# Side-chain replacements in a nanobody against phosphoglycolate phosphatase

The target is a bacterial phosphoglycolate phosphatase: MQKTWLFLDFDNTLMATEQFGVPTLIERFNELYSHLIKRKLTLVEFKQHFHGQARETLCENMSKYFNIHVDYAVLYDAREWRMMQYLQQLHEGVPMAPNLIETLTKLISHNTILSFVSNNPIQRALTAMRFATNAQGDRLASFFGTRFFEAGDAQKPKPDVYLRAMAQVAADPQKCFAVEDSITGVTAAIQAGITTFGFTGFADEPTQMKTKLLEKGCVEVFNDWKDFQGIYDVYKKA

The starting nanobody, numbered sequentially rather than by an antibody scheme, is: DVQLQESGGGLVQAGGSLRLSCAASGSIDDFRLMGWWRQAPGKEREFVARINIRGIIYLADSVKGRFTISIDSAENTLALQMNRLKPEDTAVYYCFAYGGAQYWGQGTQVTVSS

Computed backbone of the complex, before any changes:
Amino acid sequence: MQKTWLFLDFDNTLMATEQFGVPTLIERFNELYSHLIKRKLTLVEFKQHFHGQARETLCENMSKYFNIHVDYAVLYDAREWRMMQYLQQLHEGVPMAPNLIETLTKLISHNTILSFVSNNPIQRALTAMRFATNAQGDRLASFFGTRFFEAGDAQKPKPDVYLRAMAQVAADPQKCFAVEDSITGVTAAIQAGITTFGFTGFADEPTQMKTKLLEKGCVEVFNDWKDFQGIYDVYKKA
Amino acid sequence: DVQLQESGGGLVQAGGSLRLSCAASGSIDDFRLMGWWRQAPGKEREFVARINIRGIIYLADSVKGRFTISIDSAENTLALQMNRLKPEDTAVYYCFAYGGAQYWGQGTQVTVSS
């Protein structure tokens, strides 16, 4: 079996983590600003006006929308610690994508090298894995060995994190593949020259997201990891 | 490296048909994705049609029912059959291929007069 390299996004690709980031941000916003605007920002209002925006743009838009000054450094102060506190209080934990462990185990047994590639800090992902509802988080983390790559200053959609990951694992560029759930992530992987698949299993609007991911250049889009092996086998032989 | 060359563009009356062809210098079987994108004057390049290595076809909503994409392995070409053309289809059409790297053709002009 030929060696191949698969680079995996984490958030809403392997685990359903975006559902938890927004509540902690809203909680912090309300702690800081609810008395100034004389009401609380709700999840519904956030999704309608602010969802999907980069941190700086979000702060600017919130400032305009509420007619206040939302300071980036203050809003995002201790962000990772606040996320960790929220995750520790969850009774249900953080959902892992269905059929993920079985699929990744099979890929590894067929000579696929797995790497973790994220815009977010590695420690956030490790925390989410510890709180996985299926108790398989340590096993998931073990699949990557030392191959954890976070973007840092050069965030997706820039290809930098993928290019660095490929170089550090000494991957053959012709045998590199990626799975992403977002336009931002797909753009980064494709700019790095990586054959990219889209995952929509956690998408709010899966049909619409599938269309966008295909148009961005994903070779295929899937919504359940149980289907991935059959798809992957075709492309790794090509 | 791989070179893509489009042909078959031209001027056509609204409601007419054109068939674009894209010849590849390398084996067409080496590509994981092939397709057509277009760019109208003053607009960004937009997706038209694609076919992947499994033969799965996806078309932009604006061309569904009117355009057909196909691969001719014997001739080593990618084709776009365009029927019931509209003035809005006027653009430069680019052949695209992906197989570890991205390859674009030089483009062929399609002009649909009313």
């Amino acid at each position: 079996m030929q060696k191949t390299w698969l680079f995996l996004d984490f958030d809403n690709t392997l685990m359903a983590t975006e559902q938890f980031g927004v509540p902690t941000l809203i909680e912090r916003f309300n702690e800081l600003y609810s008395h100034l605007i004389k009401r609380k920002l709700t999840l519904v209002e956030f999704k309608q006006h602010f969802h999907g925006q980069a941190r700086e743009t979000l702060c600017e838009n919130m400032s305009k929308y509420f007619n206040i000054h939302v300071d980036y450094a203050v809003l995002y102060d201790a962000r990772e610690w606040r996320m960790m506190q929220y995750l520790q209080q969850l009774h249900e934990g953080v959902p892992m994508a269905p059929n993920l462990i079985e699929t990744l185990t099979k890929l590894i047994s067929h000579n696929t090298i797995l790497s973790f590639v994220s815009n977010n800090p590695i420690q956030r992902a490790l925390t989410a894995m510890r709180f996985a509802t299926n108790a398989q988080g340590d096993r998931l983390a073990s699949f990557f060995g030392t191959r954890f790559f976070e973007a840092g200053d050069a965030q997706k959609p820039k290809p930098d994190v993928y290019l660095r990951a490929m170089a550090q694992v000494a991957a053959d560029p012709q045998k590199c593949f990626a799975v992403e759930d977002s336009i931002t992530g797909v753009t980064a992987a494709i700019q790095a020259g990586i054959t990219t698949f889209g995952f929509t299993g956690f998408a709010d609007e899966p049909t619409q997201m599938k269309t966008k991911l295909l148009e961005k250049g994903c070779v295929e889009v899937f919504n359940d990891w149980k289907d991935f092996q059959g798809i992957y086998d075709v492309y790794k032989k090509a | 490296d791989v070179q893509l060359q489009e042909s078959g563009g031209g001027l056509v009356q609204a409601g007419g048909s054109l068939r674009l062809s894209c010849a590849a210098s390398g084996s067409i079987d080496d590509f994981r994705l092939m397709g057509w994108w277009r760019q109208a004057p003053g607009k960004e390049r937009e997706f038209v049609a694609r076919i992947n290595i499994r033969g799965i076809i996806y078309l932009a909503d604006s061309v569904k029912g009117r355009f057909t994409i196909s691969i001719d392995s014997a001739e080593n070409t990618l084709a776009l059959q365009m029927n019931r053309l509209k003035p809005e289809d006027t653009a430069v059409y680019y052949c695209f291929a992906y197989g570890g790297a991205q390859y674009w053709g030089q483009g062929t002009q399609v002009t649909v007069s009313s």

All structures and effects on binding described here are computed, not measured.

(1) L33F/Y58E is predicted to be harmful relative to the starting nanobody, which serves as the template. Nanobody L33, in CDR1, grazes target G217 and V219, while Y58, in CDR2, rests against target T211 and L214. The variant enlarges the first side chain and trades the second's ring for a charge. It has no reliable modelled pose, and the two effects cannot be separated.

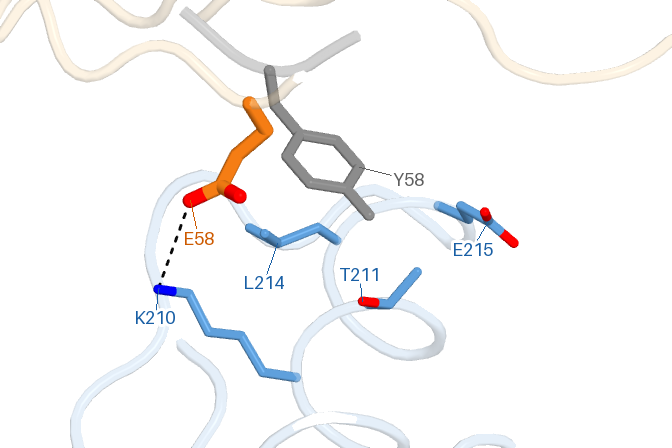
Y58E near target K210, T211, L214 and E215, with the old side chain gray, the new one orange and target residues blue. In every panel, a dashed line is a polar contact in that particular model; the text follows the consensus of the predictions, so the two can differ.

(2) I53T, in CDR2, is predicted to be very harmful. The template's isoleucine lies against the ring of target Y235. Threonine is also branched but is smaller and more polar, so it probably offers that ring too little nonpolar surface. Its own contacts are uncertain.

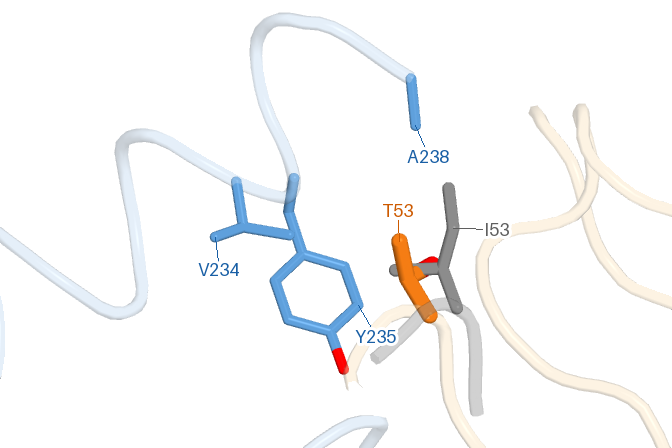
I53T beside target V234, Y235 and A238.

(3) For N52P, also in CDR2, the prediction is strongly harmful. The asparagine hydrogen-bonds to target Y235 and the backbone of target V219, bridging a helix and a loop. Proline has no polar side-chain group and restricts the backbone, either of which could explain why no convincing complex emerges.

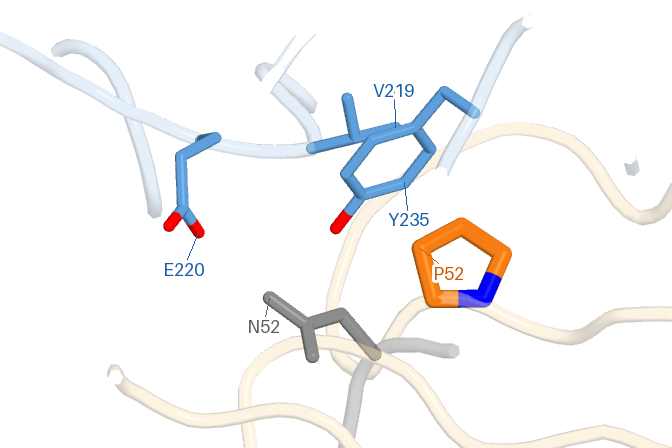
N52P with target V219, E220 and Y235.

(4) Y58Q is predicted to be harmful. Glutamine can form hydrogen bonds but lacks the flat ring that tyrosine lays against target T211 and L214, and the variant cannot be placed reliably. Because even a neutral replacement fares poorly, this helical patch seems to prefer a broad aromatic surface.

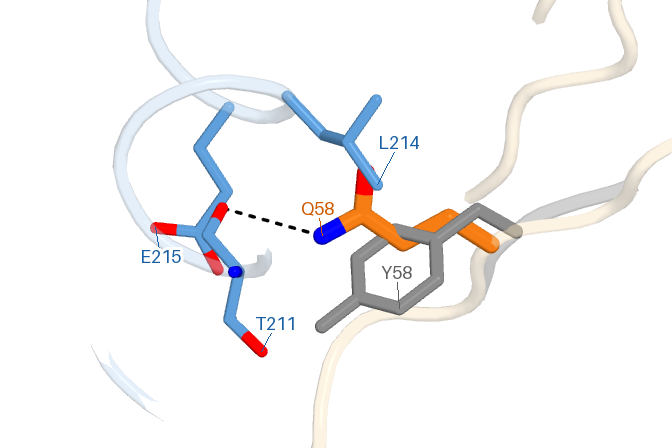
Y58Q alongside target T211, L214 and E215.

(5) On its own, L33F is predicted to be very harmful. Leucine only brushes target G217 and V219, but light contact need not mean spare room, and a rigid phenyl ring may crowd this loop. Neither this variant nor L33F/Y58E has a dependable pose, so contacts cannot explain why the double replacement costs less.

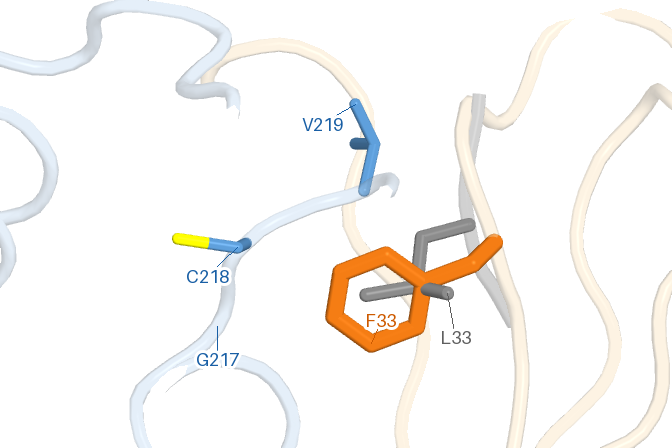
L33F next to target G217, C218 and V219.

(6) The pair N52V/I53L is predicted to be severely harmful. Valine cannot make the asparagine's hydrogen bonds to target V219 and Y235, while leucine reshapes the nonpolar surface facing Y235. The lost bonds are a plausible cause, but the binding geometry is unresolved and either replacement could contribute.

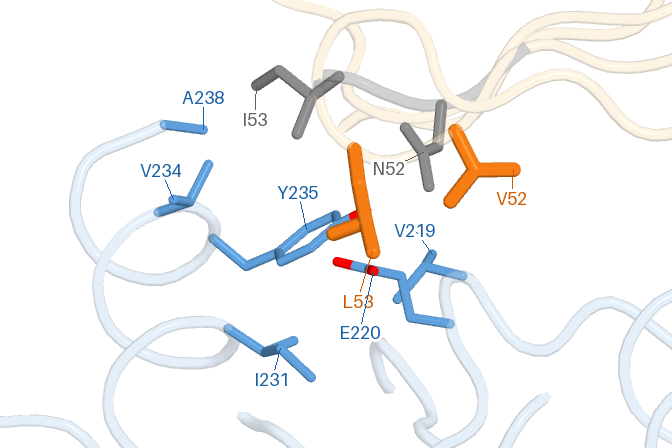
N52V/I53L laid onto the template's pose, near target V219, E220, V234 and Y235.

(7) R50M, in CDR2, is predicted to be very harmful. The arginine hydrogen-bonds to the backbone of target L214, C218 and V219, and also presses against V219. Methionine keeps a long, flexible chain but has no side-chain donors. Losing these backbone bonds probably explains why the variant finds no well-defined pose.

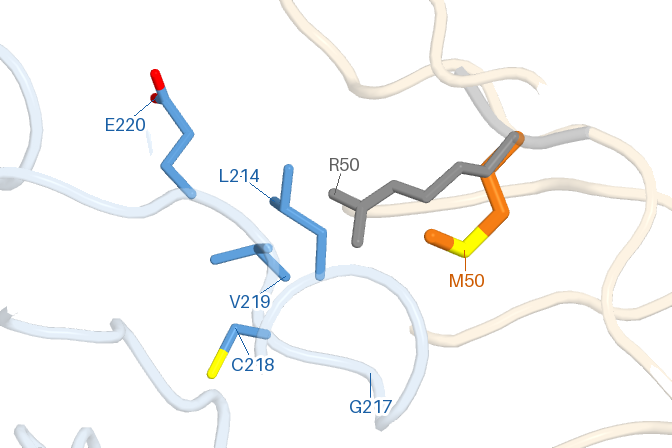
R50M superimposed on the template's pose, with target L214, G217, C218, V219 and E220.

(8) Together, I53S/Y98V are predicted to be highly harmful. Serine removes most of the nonpolar bulk that meets target Y235. In CDR3, valine gives up the tyrosine's hydrogen bonds to the backbone of target G193, I194 and T195. The result echoes I53T, but this variant, which has no trustworthy pose, isolates neither replacement.

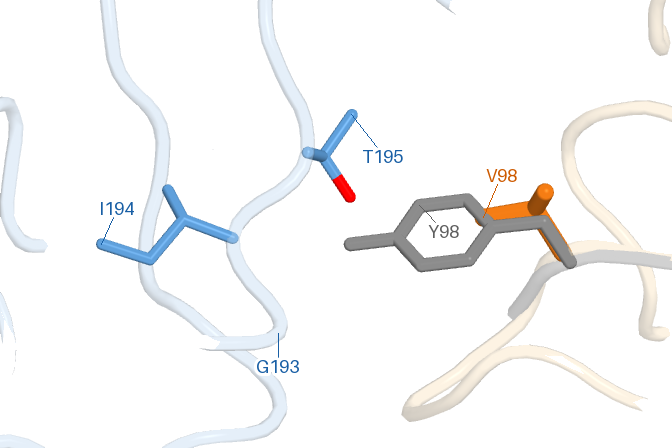
Y98V, with the variant laid onto the template's pose, near target G193, I194 and T195.

(9) G99R/Q102E, both in CDR3, is predicted to be helpful. The original glycine and glutamine only skim target Q174 and I190, respectively, and neither new side chain holds a steady contact. Elsewhere, nanobody N52 gains a hydrogen bond to target E220 and packing against Y235, and nanobody I53 reaches target V234. Framework F47 loses its contact with target E215, and nanobody Y98 its bond to target G193. The benefit may therefore be indirect, through a shift in how the nanobody sits, and cannot be assigned to either replacement. This variant becomes the template.

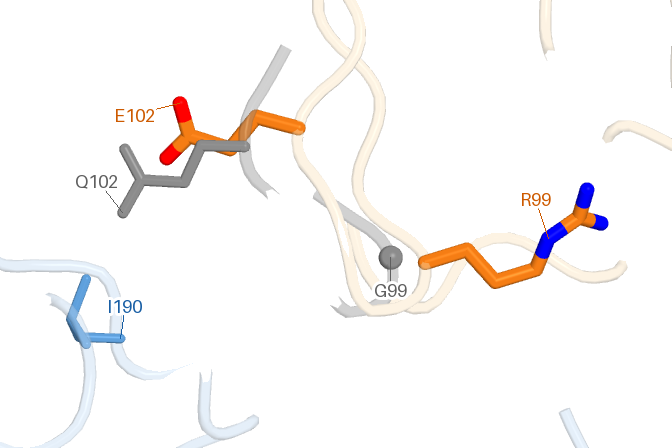
G99R/Q102E shown with target I190.

(10) Against the new template, N52M/R54T is predicted to be very harmful. Nanobody R54, in CDR2, forms a salt bridge with target E220 and lies along target I231, V234 and Y235. Threonine has neither its charge nor its reach, and methionine cannot reproduce the asparagine's bonds to target V219, E220 and Y235. No reliable pose results, and both losses may matter.

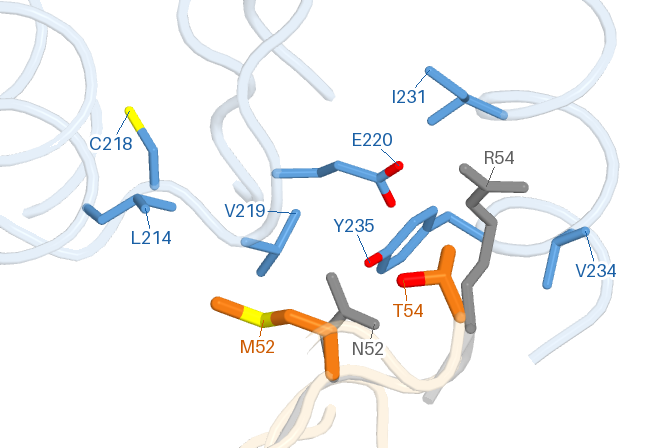
N52M/R54T overlaid on the template's pose, with target V219, E220, I231, V234 and Y235.

(11) I56T, in CDR2, is predicted to be strongly harmful. Isoleucine leans on target E220, whereas threonine makes no lasting contact. Packing also disappears between nanobody N52 and target Y235, and between nanobody R54 and target I231. The isoleucine's bulk thus appears to support its neighbors as well as touch the target.

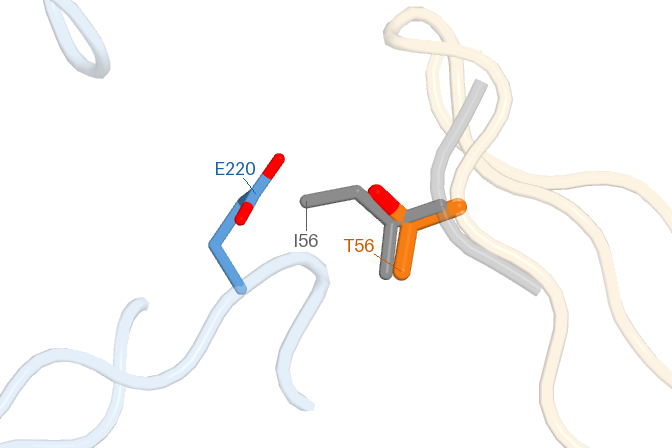
I56T beside target E220.

(12) The prediction for R32T/N52Y is severely harmful. Nanobody R32, in CDR1, stretches across target F177, T195 and Y235, hydrogen-bonding to T195 and the backbone of Q174 and Y235. Threonine is probably too short to span these partners, and tyrosine may be too large for the asparagine's site. The variant's placement is uncertain, as is each replacement's share of the harm.

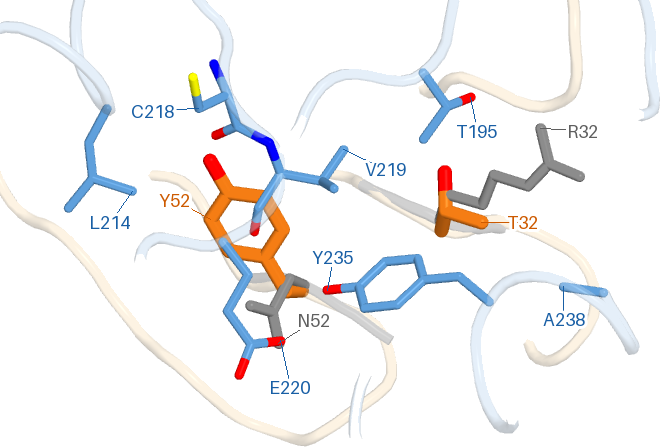
R32T/N52Y laid onto the template's pose, near target T195, V219, E220, Y235 and A238.

(13) Y98V alone is predicted to be helpful. The tyrosine hydrogen-bonds to target T195 and rests against it, while valine scarcely reaches it. In exchange, nanobody L33 and R50 gain packing against target V219, and framework F47 regains target E215. Nanobody N52, I53 and R54 lose contacts with target E220, V234 and I231, respectively. Removing the ring may let the nanobody settle closer to the V219 loop. The result also points to I53S as the liability in variant 8, although that template differed. Y98V is carried forward.

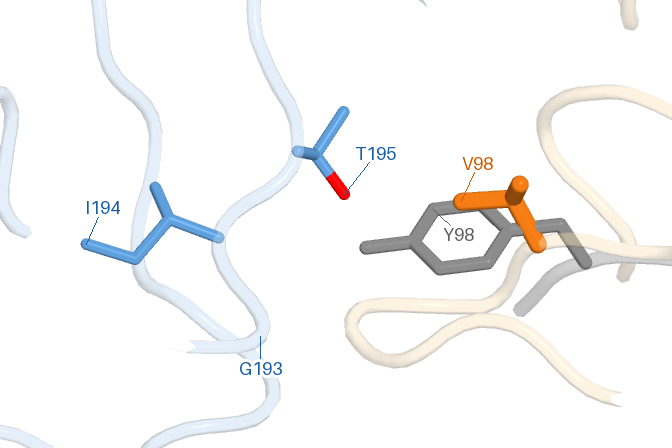
Y98V with target G193, I194 and T195.

(14) D29F/V98Q is predicted to be helpful. Where valine made only glancing contact with target T195, the longer, polar glutamine hydrogen-bonds to the backbone of target G217. Nanobody I53 also exchanges packing against target A238 for V234. At CDR1 position 29, neither aspartate nor phenylalanine contacts the target consistently. The new bond is a possible explanation, but an indirect effect of D29F cannot be excluded. Both replacements enter the template.

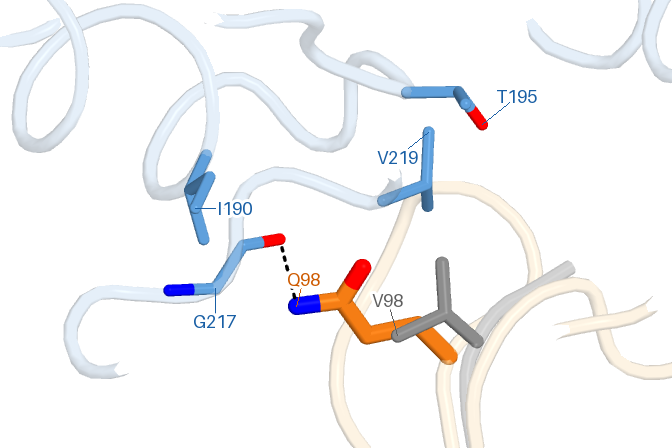
V98Q among target I190, T195, G217 and V219.

(15) N52E/R99L is predicted to be very harmful. Glutamate is longer than asparagine, cannot donate side-chain hydrogen bonds to target V219 or Y235, and brings negative charge near target E220. Nanobody R99 has only marginal contact with target Q174, which makes N52E the likelier cause. The variant has no dependable pose, however, and R99L is not tested alone.

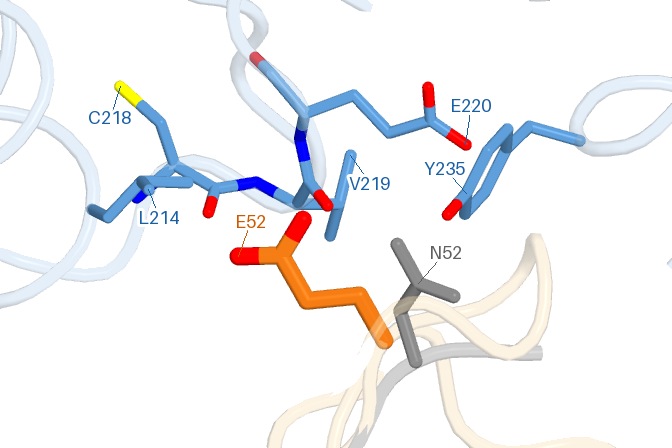
N52E, with the variant laid onto the template's pose, near target L214, C218, V219, E220 and Y235.

The best design is variant 14, which carries D29F/Y98Q/G99R/Q102E relative to the start. Its interface is modelled with confidence, and its predicted binding is far better than the starting nanobody's. Its sequence is: DVQLQESGGGLVQAGGSLRLSCAASGSIFDFRLMGWWRQAPGKEREFVARINIRGIIYLADSVKGRFTISIDSAENTLALQMNRLKPEDTAVYYCFAQRGAEYWGQGTQVTVSS

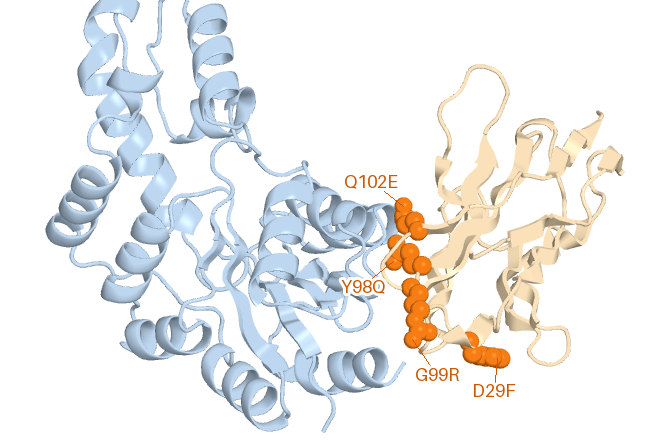
The final complex, with the target pale blue, the nanobody pale orange and side chains that differ from the start as orange spheres.

The predictions favor a binder that hydrogen-bonds to the target's exposed backbone from L214 to V219 and covers the nearby helix at V234 and Y235. Nanobody CDR2 does much of this work. It needs a long donor at R50, a compact amide at N52, nonpolar bulk at I53 and I56, and apparently a ring at Y58. Nanobody R54 pairs with target E220, and nanobody R32 spans target F177, T195 and Y235. Both arginines look worth keeping, though each is replaced only alongside N52.

CDR3 has more room for change. The predictions favor a side chain smaller than tyrosine at position 98, where the final glutamine reaches target G217. They also favor the R99/E102 pair, whose glutamate ends up against target I190. The changes to avoid are a phenyl ring at nanobody position 33, small polar residues at 53 or 56, loss of the ring at 58, and any replacement that disrupts the hydrogen bonds of R50 or N52.